# Side-chain swaps in a nanobody against TDE_2303

The surface covered by this nanobody ran from an acidic helix, through a short loop, into a strand rich in hydrophobic side chains, with a second helix and another loop nearby. It belonged to the target, the UPF0102 protein TDE_2303 from Treponema denticola.

Target sequence: MDSLGSKGESRIAEWLTDKDYLILEKNWRTRTGEIDIIALDKTEQTSSGGILVFIEVKTLLKTELSDLDLIINKKKQERIIKTAKHFLANNRKYNKMYIRFDVIVLRSNPFLEQPLEILHLKDAFGDCYD

Starting nanobody (VHH) sequence: QVQLVESGGGLVQAGGSLRLSCAASGRTSSARAMAWFRRAPGKEREFVAAINWRSGATYYTDSVKGRFTISRDHAKNTVSLQMNSLRPEDTAVYYCAAAYYASETGDAYTSWGQGTRVTVSA

In silico complex, binder last:
């Protein structure tokens, strides 16, 4: 049984594959929180094989988006960052890789056989952002 | 609904080469990724390589990078794994898999072959 959010995340994983990302985890959970998608962005060459990306997926079917619709509040950002550090501790092969925190907004109903309407906000937040 | 059949396994001396092939049939047009996994005796199945079916982008686990090449042939609906400079540590049953998205995690893969055995002797 897929919720709107869960189906949206699956469709985004498919879309990211079309962009040559490699999906490492979906809905990765710890006691500190959850990360919707963890992926490798292989579109940029780095010494460690790409950029490790922690992705928050939002499904927003509104006709128009405001700036507030795109913002992840600071408390949630802190939980995502803490959870990402947990992932790195459990997966030490990524410890020296560049990391990035993205927001991906799905603007279309993921259950319909329509082209996806997606807004990809790369590098949307991070430890050095306040 | 995707059927996968591997072939090309066998016995080879260290330093040698083998080419594995995976024939896909059924509803293959919906798959976005094809991959090879392997399971060595006494170990968990591990990711070897994947290919984006449409773009041809490839992904490899570190231990095979530079030695193995994954490729696809749209006309034959096949994916292949060219394995060069083989080592005893490459000894395993190799599995072909297909999925709607590319991943190193086996849980992402919805279709699996039965496997082909590769033995690399010292």
């Amino acid at each position: 049984m897929d919720s709107l959010g869960s189906k949206g995340e699956s469709r985004i994983a498919e879309w990211l594959t079309d962009k040559d990302y490699l999906i490492l985890e979906k809905n990765w959970r710890t006691r500190t929180g959850e990360i919707d998608i963890i992926a490798l962005d292989k579109t940029e060459q780095t010494s460690s094989g790409g950029i490790l990306v922690f992705i928050e997926v939002k499904t927003l079917l509104k006709t128009e988006l405001s700036d507030l619709d795109l913002i992840i509040n600071k408390k949630k950002q802190e939980r995502i960052i803490k959870t990402a550090k947990h992932f790195l501790a459990n997966n030490r092969k990524y410890n020296k890789m560049y990391i990035r925190f993205d927001v991906i907004v799905l603007r279309s109903n993921p259950f319909l056989e329509q082209p996806l309407e997606i807004l990809h906000l790369k590098d949307a937040f991070g430890d050095c952002y306040d | 609904q995707v059927q996968l059949v591997e072939s090309g396994g066998g016995l080879v001396q260290a330093g040698g080469s083998l080419r594995l092939s995976c024939a896909a049939s059924g509803r293959t047009s919906s798959a976005r990724a094809m991959a090879w996994f392997r399971r060595a005796p006494g170990k968990e199945r591990e990711f070897v390589a994947a290919i984006n079916w449409r773009s041809g982008a490839t992904y490899y686990t570190d231990s095979v990078k530079g030695r193995f090449t994954i490729s696809r042939d749209h006309a034959k609906n096949t994916v292949s794994l060219q394995m060069n400079s083989l080592r005893p540590e490459d000894t395993a049953v190799y599995y072909c898999a297909a999925a709607y998205y590319a991943s190193e995690t086996g849980d992402a893969y919805t279709s699996w072959g039965q496997g082909t055995r590769v033995t690399v002797s010292a």

All structures were computed rather than measured, as was every judgment of whether a swap helped or hurt binding. Each trial made one swap in the reference, meaning the best design so far. Residues are numbered sequentially along each chain, without an antibody numbering scheme.

## Trial 1: S55R

The binder with S55R was predicted to bind less avidly than the reference, here the starting design. Ser55, in the binder's CDR2 loop, had hydrogen bonded to Asp20 in the target's short loop. Arginine might seem a natural partner for aspartate, but the variant could not be placed reliably on the target, so no new contacts could be assigned.

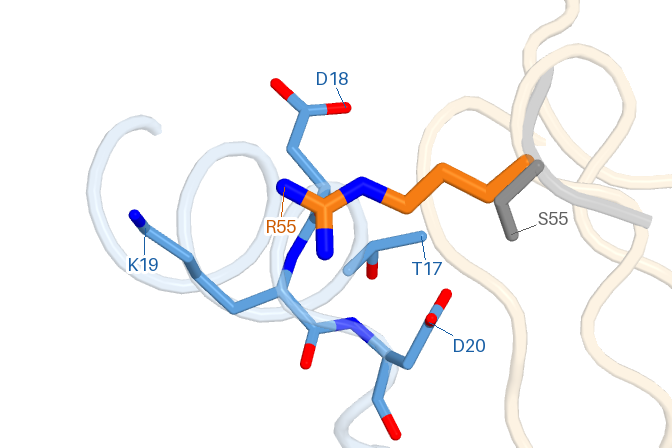
S55R laid onto the reference pose, with the old side chain gray, the new one orange, and target Thr17, Asp18, Lys19 and Asp20 blue. Here and below, any dashes link polar atoms that lie close in one sampled model; the text goes by what most predictions agree on, which may be fewer bonds.

## Trial 2: A102N

This trial examined A102N, which diminished predicted binding. Ala102 in the binder's CDR3 had made backbone hydrogen bonds to target Thr17 and Ile23, linking helix and strand. The asparagine variant had no trustworthy pose. Because asparagine offers the same backbone groups, its larger side chain was the likely difficulty.

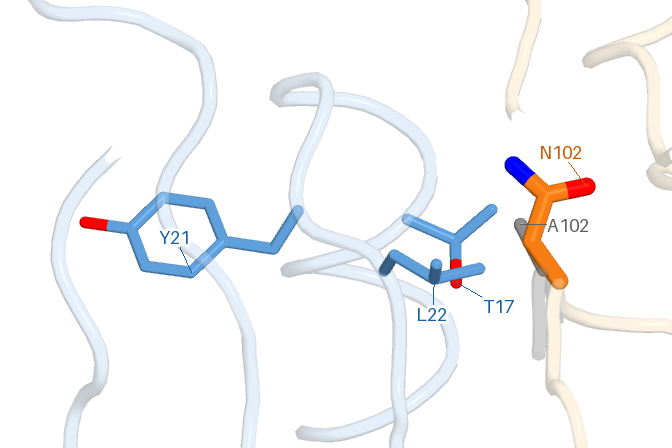
A102N beside target Thr17, Tyr21 and Leu22.

## Trial 3: S55A

S55A probably made a worse binder, according to the prediction. Alanine removed the hydroxyl that binder Ser55 had offered to target Asp20, and no dependable complex emerged. Since this swap added no bulk, it suggested that the hydrogen bond itself mattered.

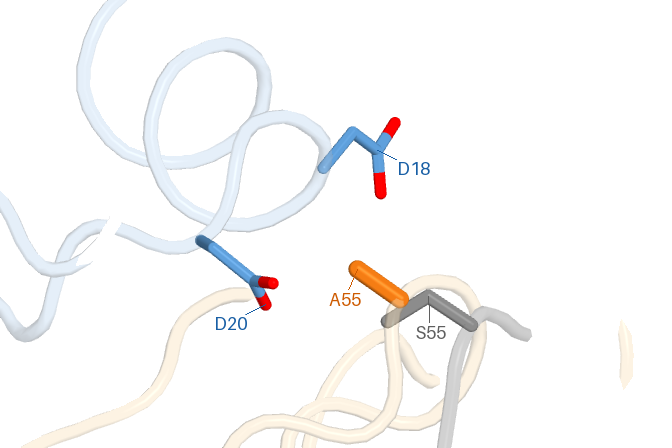
S55A near target Asp18 and Asp20.

## Trial 4: S55K

Introducing S55K was expected to lower binding. A long, flexible cation replaced the serine that had bonded to target Asp20, and the binder's placement became uncertain. Together with arginine and alanine, lysine implied that this site suited a short hydrogen bond donor, for which positive charge was no substitute.

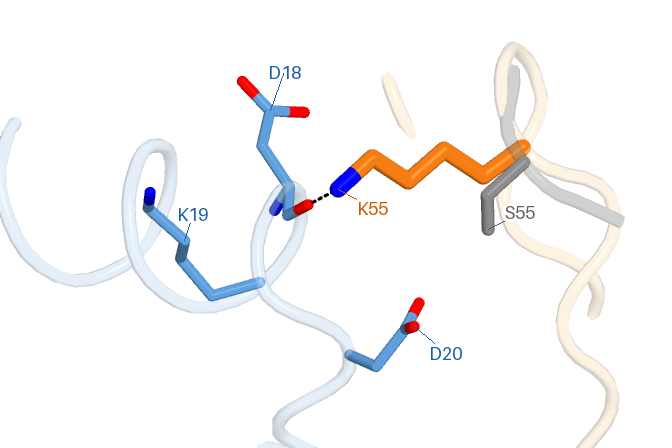
S55K with target Asp18, Lys19 and Asp20.

## Trial 5: R32P

When introduced into CDR1, R32P impaired modelled binding. Binder Arg32 had rested against Glu14 and Thr17 of the target helix and formed salt bridges with Glu14 and Asp18. Proline removed the charge and also constrained the backbone. Without a reliable pose, those effects could not be separated.

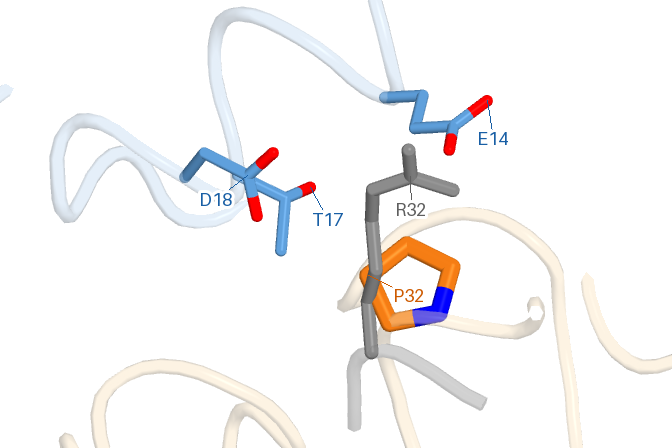
R32P opposite target Glu14, Thr17 and Asp18.

## Trial 6: S103P

With S103P, computed binding dropped. Ser103 in the binder's CDR3 had lain against target Ile23 and hydrogen bonded to its backbone. The variant found no convincing position on the target. Proline has neither a hydroxyl nor a backbone NH, which plausibly made it a poor partner for the strand.

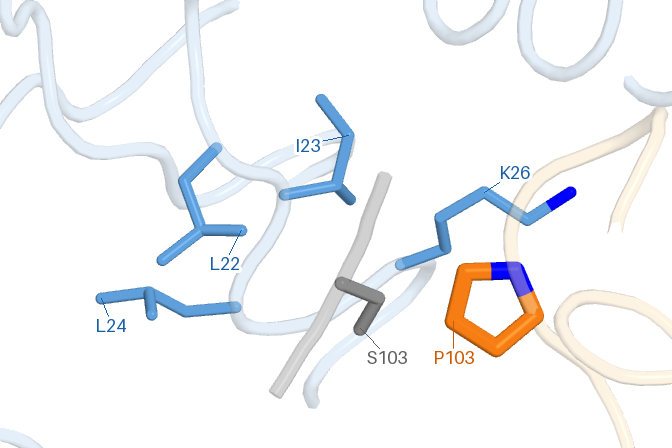
S103P laid onto the reference pose beside target Leu22, Ile23, Leu24 and Lys26.

## Trial 7: A102L

The A102L binder was expected to hold the target less tightly than the reference. Alanine's backbone bonds to target Thr17 and Ile23 could not be confirmed in the uncertain model that resulted. Hydrophobic leucine had lost ground just as polar asparagine had, pointing to size more than polarity.

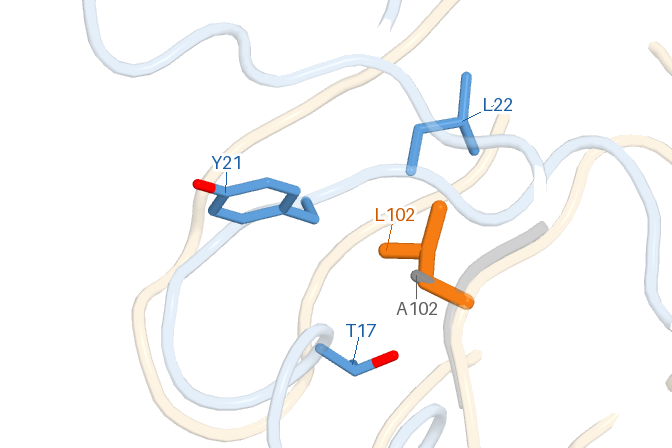
A102L next to target Thr17, Tyr21 and Leu22.

## Trial 8: R32T

Next came R32T, and predicted binding was weakened by it. Threonine is short and neutral, so it could not reproduce arginine's salt bridges to target Glu14 and Asp18, and its own contacts remained unresolved. The loss suggested that proline's rigidity had not been the only problem at this position.

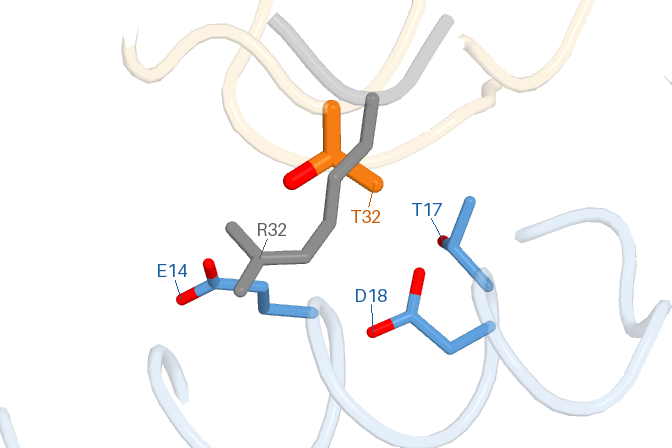
R32T facing target Glu14, Thr17 and Asp18.

## Trial 9: R32N

The prediction marked R32N as a likely weaker binder. Asparagine can donate hydrogen bonds, yet the variant did not settle into a credible complex. Like proline and threonine, it lacked arginine's reach and positive charge, which target Glu14 and Asp18 apparently favored.

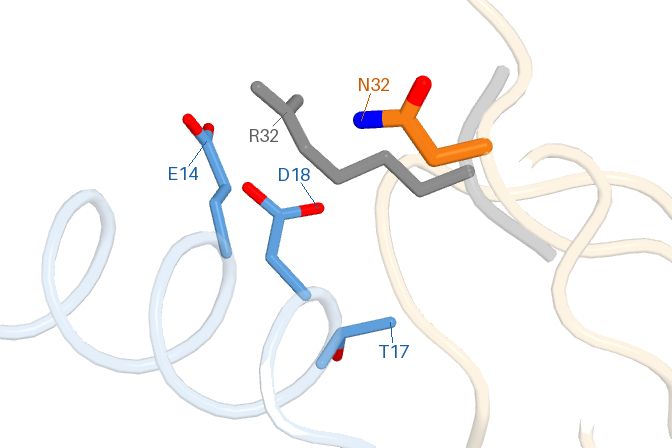
R32N laid onto the reference pose near target Glu14, Thr17 and Asp18.

## Trial 10: Y101S

Introducing Y101S lowered predicted binding, so the starting design remained the reference. Tyr101 in the binder's CDR3 had spread across target Ala13 on the helix and Ile23 and Lys26 on the strand. Serine was probably too small to cover that patch, although the pose was too uncertain to show it.

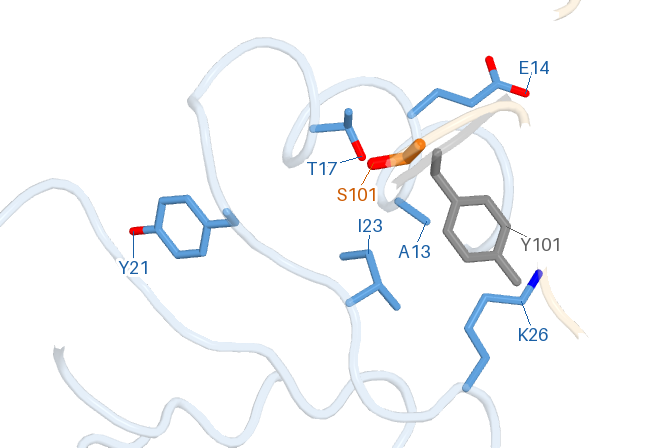
Y101S laid onto the reference pose among target residues including Ala13, Glu14, Ile23 and Lys26.

## Trial 11: E104R

Placed in CDR3, E104R improved predicted binding and was carried forward. Binder Glu104 had leaned on target Leu22 and Leu24 and formed a salt bridge with Lys93. Arg104 kept the Leu24 contact, made a backbone-to-backbone hydrogen bond with target Ile23, and hydrogen bonded to Tyr94 on the second helix.

There were costs. The Leu22 contact and the salt bridge disappeared, arginine sat near the like charge of Lys93, and binder Thr105 lost its hydrogen bond to the backbone of target Leu24. Better backbone pairing with Ile23 may have outweighed them, a reminder that a salt bridge need not mark the best residue for a site.

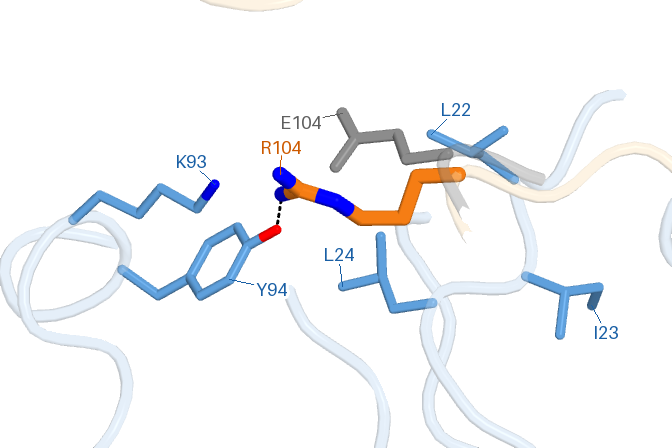
E104R with target Leu22, Ile23, Leu24, Lys93 and Tyr94.

## Trial 12: Y59W

Given Y59W, modelled binding rose, and the swap joined E104R in the reference. Tyr59 in the binder's CDR2 had hydrogen bonded to the backbone of target Asp20 and touched Leu22 and Lys42. Trp59 gave up that bond and lay against target Asp20, Tyr21 and Leu22. Its broader ring probably covered the junction of loop and strand well enough to repay the loss.

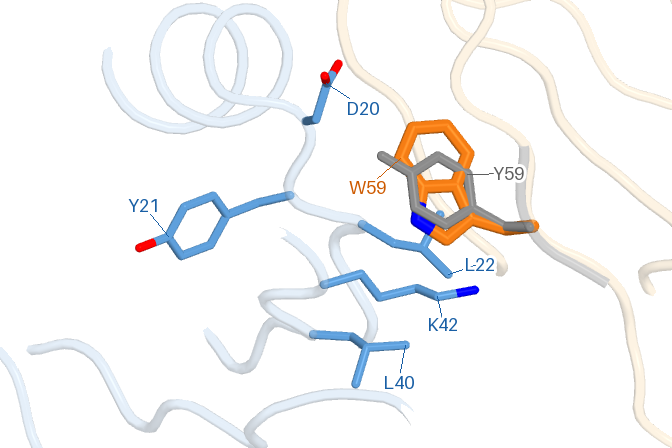
Y59W beside target Asp20, Tyr21, Leu22, Leu40 and Lys42.

## Trial 13: A102I

The binder with A102I was predicted to bind far less avidly than the reference. Alanine's backbone had still been bonded to target Thr17 and Ile23, whereas the isoleucine variant could not be positioned with confidence. A bulky side chain branching close to the backbone probably obstructed that approach, in keeping with the asparagine and leucine results.

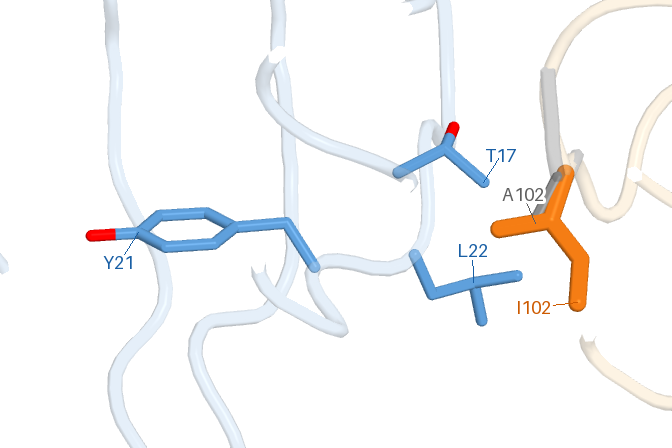
A102I near target Thr17, Tyr21 and Leu22.

## Trial 14: Y101E

Here Y101E was examined, and it greatly diminished computed binding. In the reference, binder Tyr101 contacted target Ala13, Glu14, Ile23 and Lys26, while the variant yielded no dependable arrangement. As with serine, loss of the aromatic surface was a likely cause, and repulsion from Glu14 may have added to it.

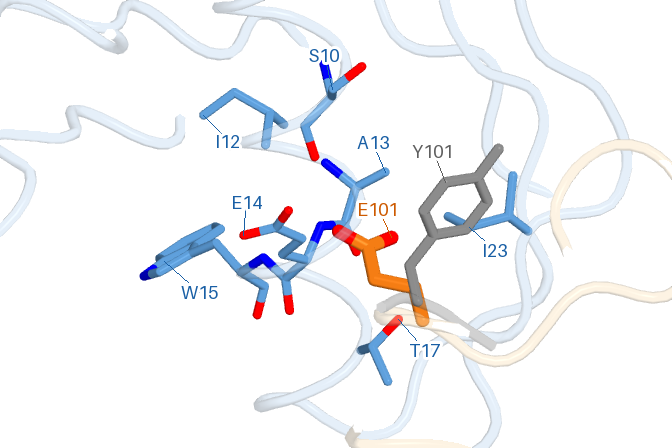
Y101E laid onto the reference pose among target residues including Ala13, Glu14, Thr17 and Ile23.

## Trial 15: S103D

S103D was predicted to make a much worse binder. Binder Ser103 had hydrogen bonded to the backbone of target Ile23, and no reliable contacts could be read for its replacement. Charged aspartate cannot donate a side-chain hydrogen bond and is costly to remove from water, either of which could have hurt beside this strand.

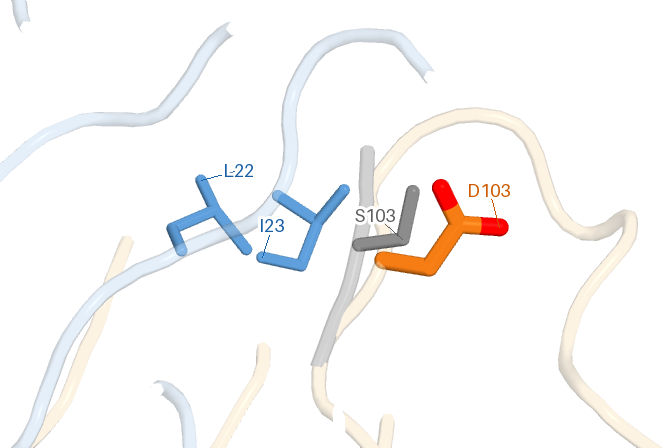
S103D next to target Leu22 and Ile23.

## Trial 16: Y100G

Introducing Y100G raised predicted binding, and it was kept alongside E104R and Y59W. Tyr100 in the binder's CDR3 had rested on target Glu14, which Gly100 only grazed. The contacts did not explain the gain. Glycine may have relieved crowding or let the loop bend more comfortably, but that remained conjecture.

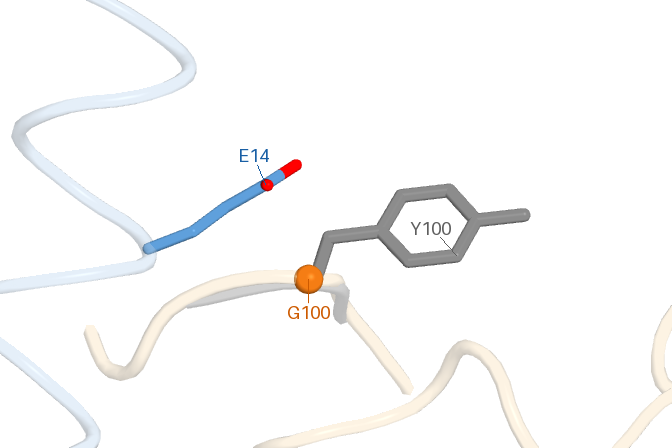
Y100G beside target Glu14.

## Trial 17: S103F

When introduced into this binder, S103F severely impaired predicted binding. Serine had both touched target Ile23 and bonded to its backbone, while the phenylalanine variant had no well-defined pose. Hydrophobic neighbors evidently did not guarantee room for a ring. Taken with proline and aspartate, the result suggested a need for a small hydrogen bond donor.

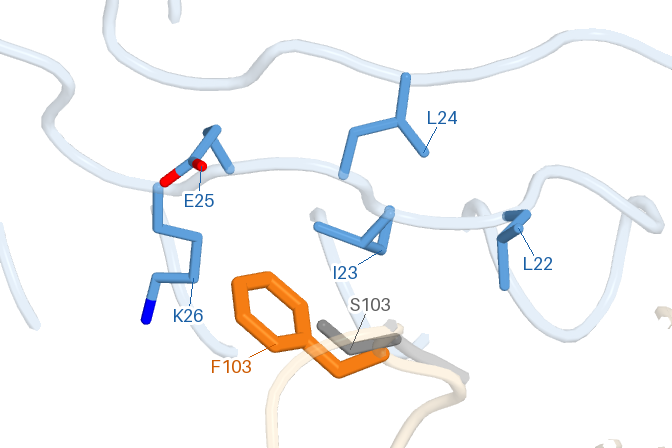
S103F alongside target Leu22, Ile23, Leu24, Glu25 and Lys26.

## The design with Y59W, Y100G and E104R

The best design overall combined Y59W, Y100G and E104R, and was predicted to bind far better than the start.

Final sequence: QVQLVESGGGLVQAGGSLRLSCAASGRTSSARAMAWFRRAPGKEREFVAAINWRSGATWYTDSVKGRFTISRDHAKNTVSLQMNSLRPEDTAVYYCAAAGYASRTGDAYTSWGQGTRVTVSA

Its interface was modelled with moderate confidence. In that model, binder Trp59 contacted target Asp20, Leu22 and Lys42. Binder Arg104 retained its contacts with target Ile23 and Leu24, but its hydrogen bond to Tyr94 was absent.

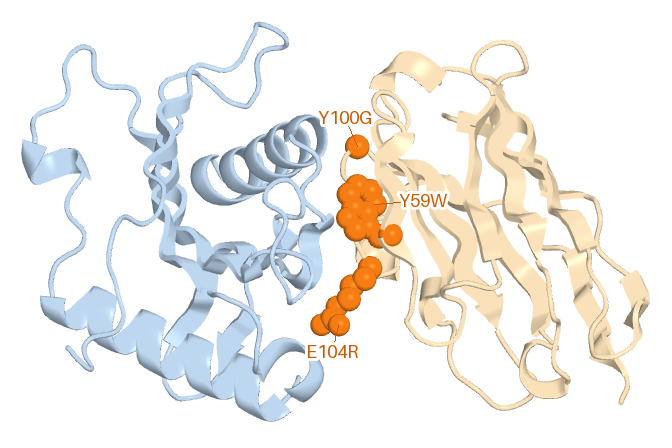
The whole final complex, with the target pale blue, the binder pale orange, and the changes Y59W, Y100G and E104R as orange spheres.

## What this target wanted from a binder

At the target's acidic helix, the predictions favored a long, positive side chain at binder position 32, where arginine paired with Glu14 and Asp18 and shorter neutral residues fared worse. At the target's short loop, they favored the small hydroxyl of binder Ser55 over alanine or long cations, and tryptophan over tyrosine at position 59. Binder Asn52, Arg54 and Ala57 also contacted this region but were never varied.

Between helix and strand, the predictions favored a CDR3 with an aromatic ring at 101, a very small side chain at 102 and a small hydrogen bond donor at 103. Glycine was preferred to tyrosine at 100 and arginine to glutamate at 104, with binder residues 102 to 104 all hydrogen bonding to the backbone of target Ile23. The swaps to avoid were those that removed the ring at 101, added bulk at 102, or put proline, an acid or a large ring at 103.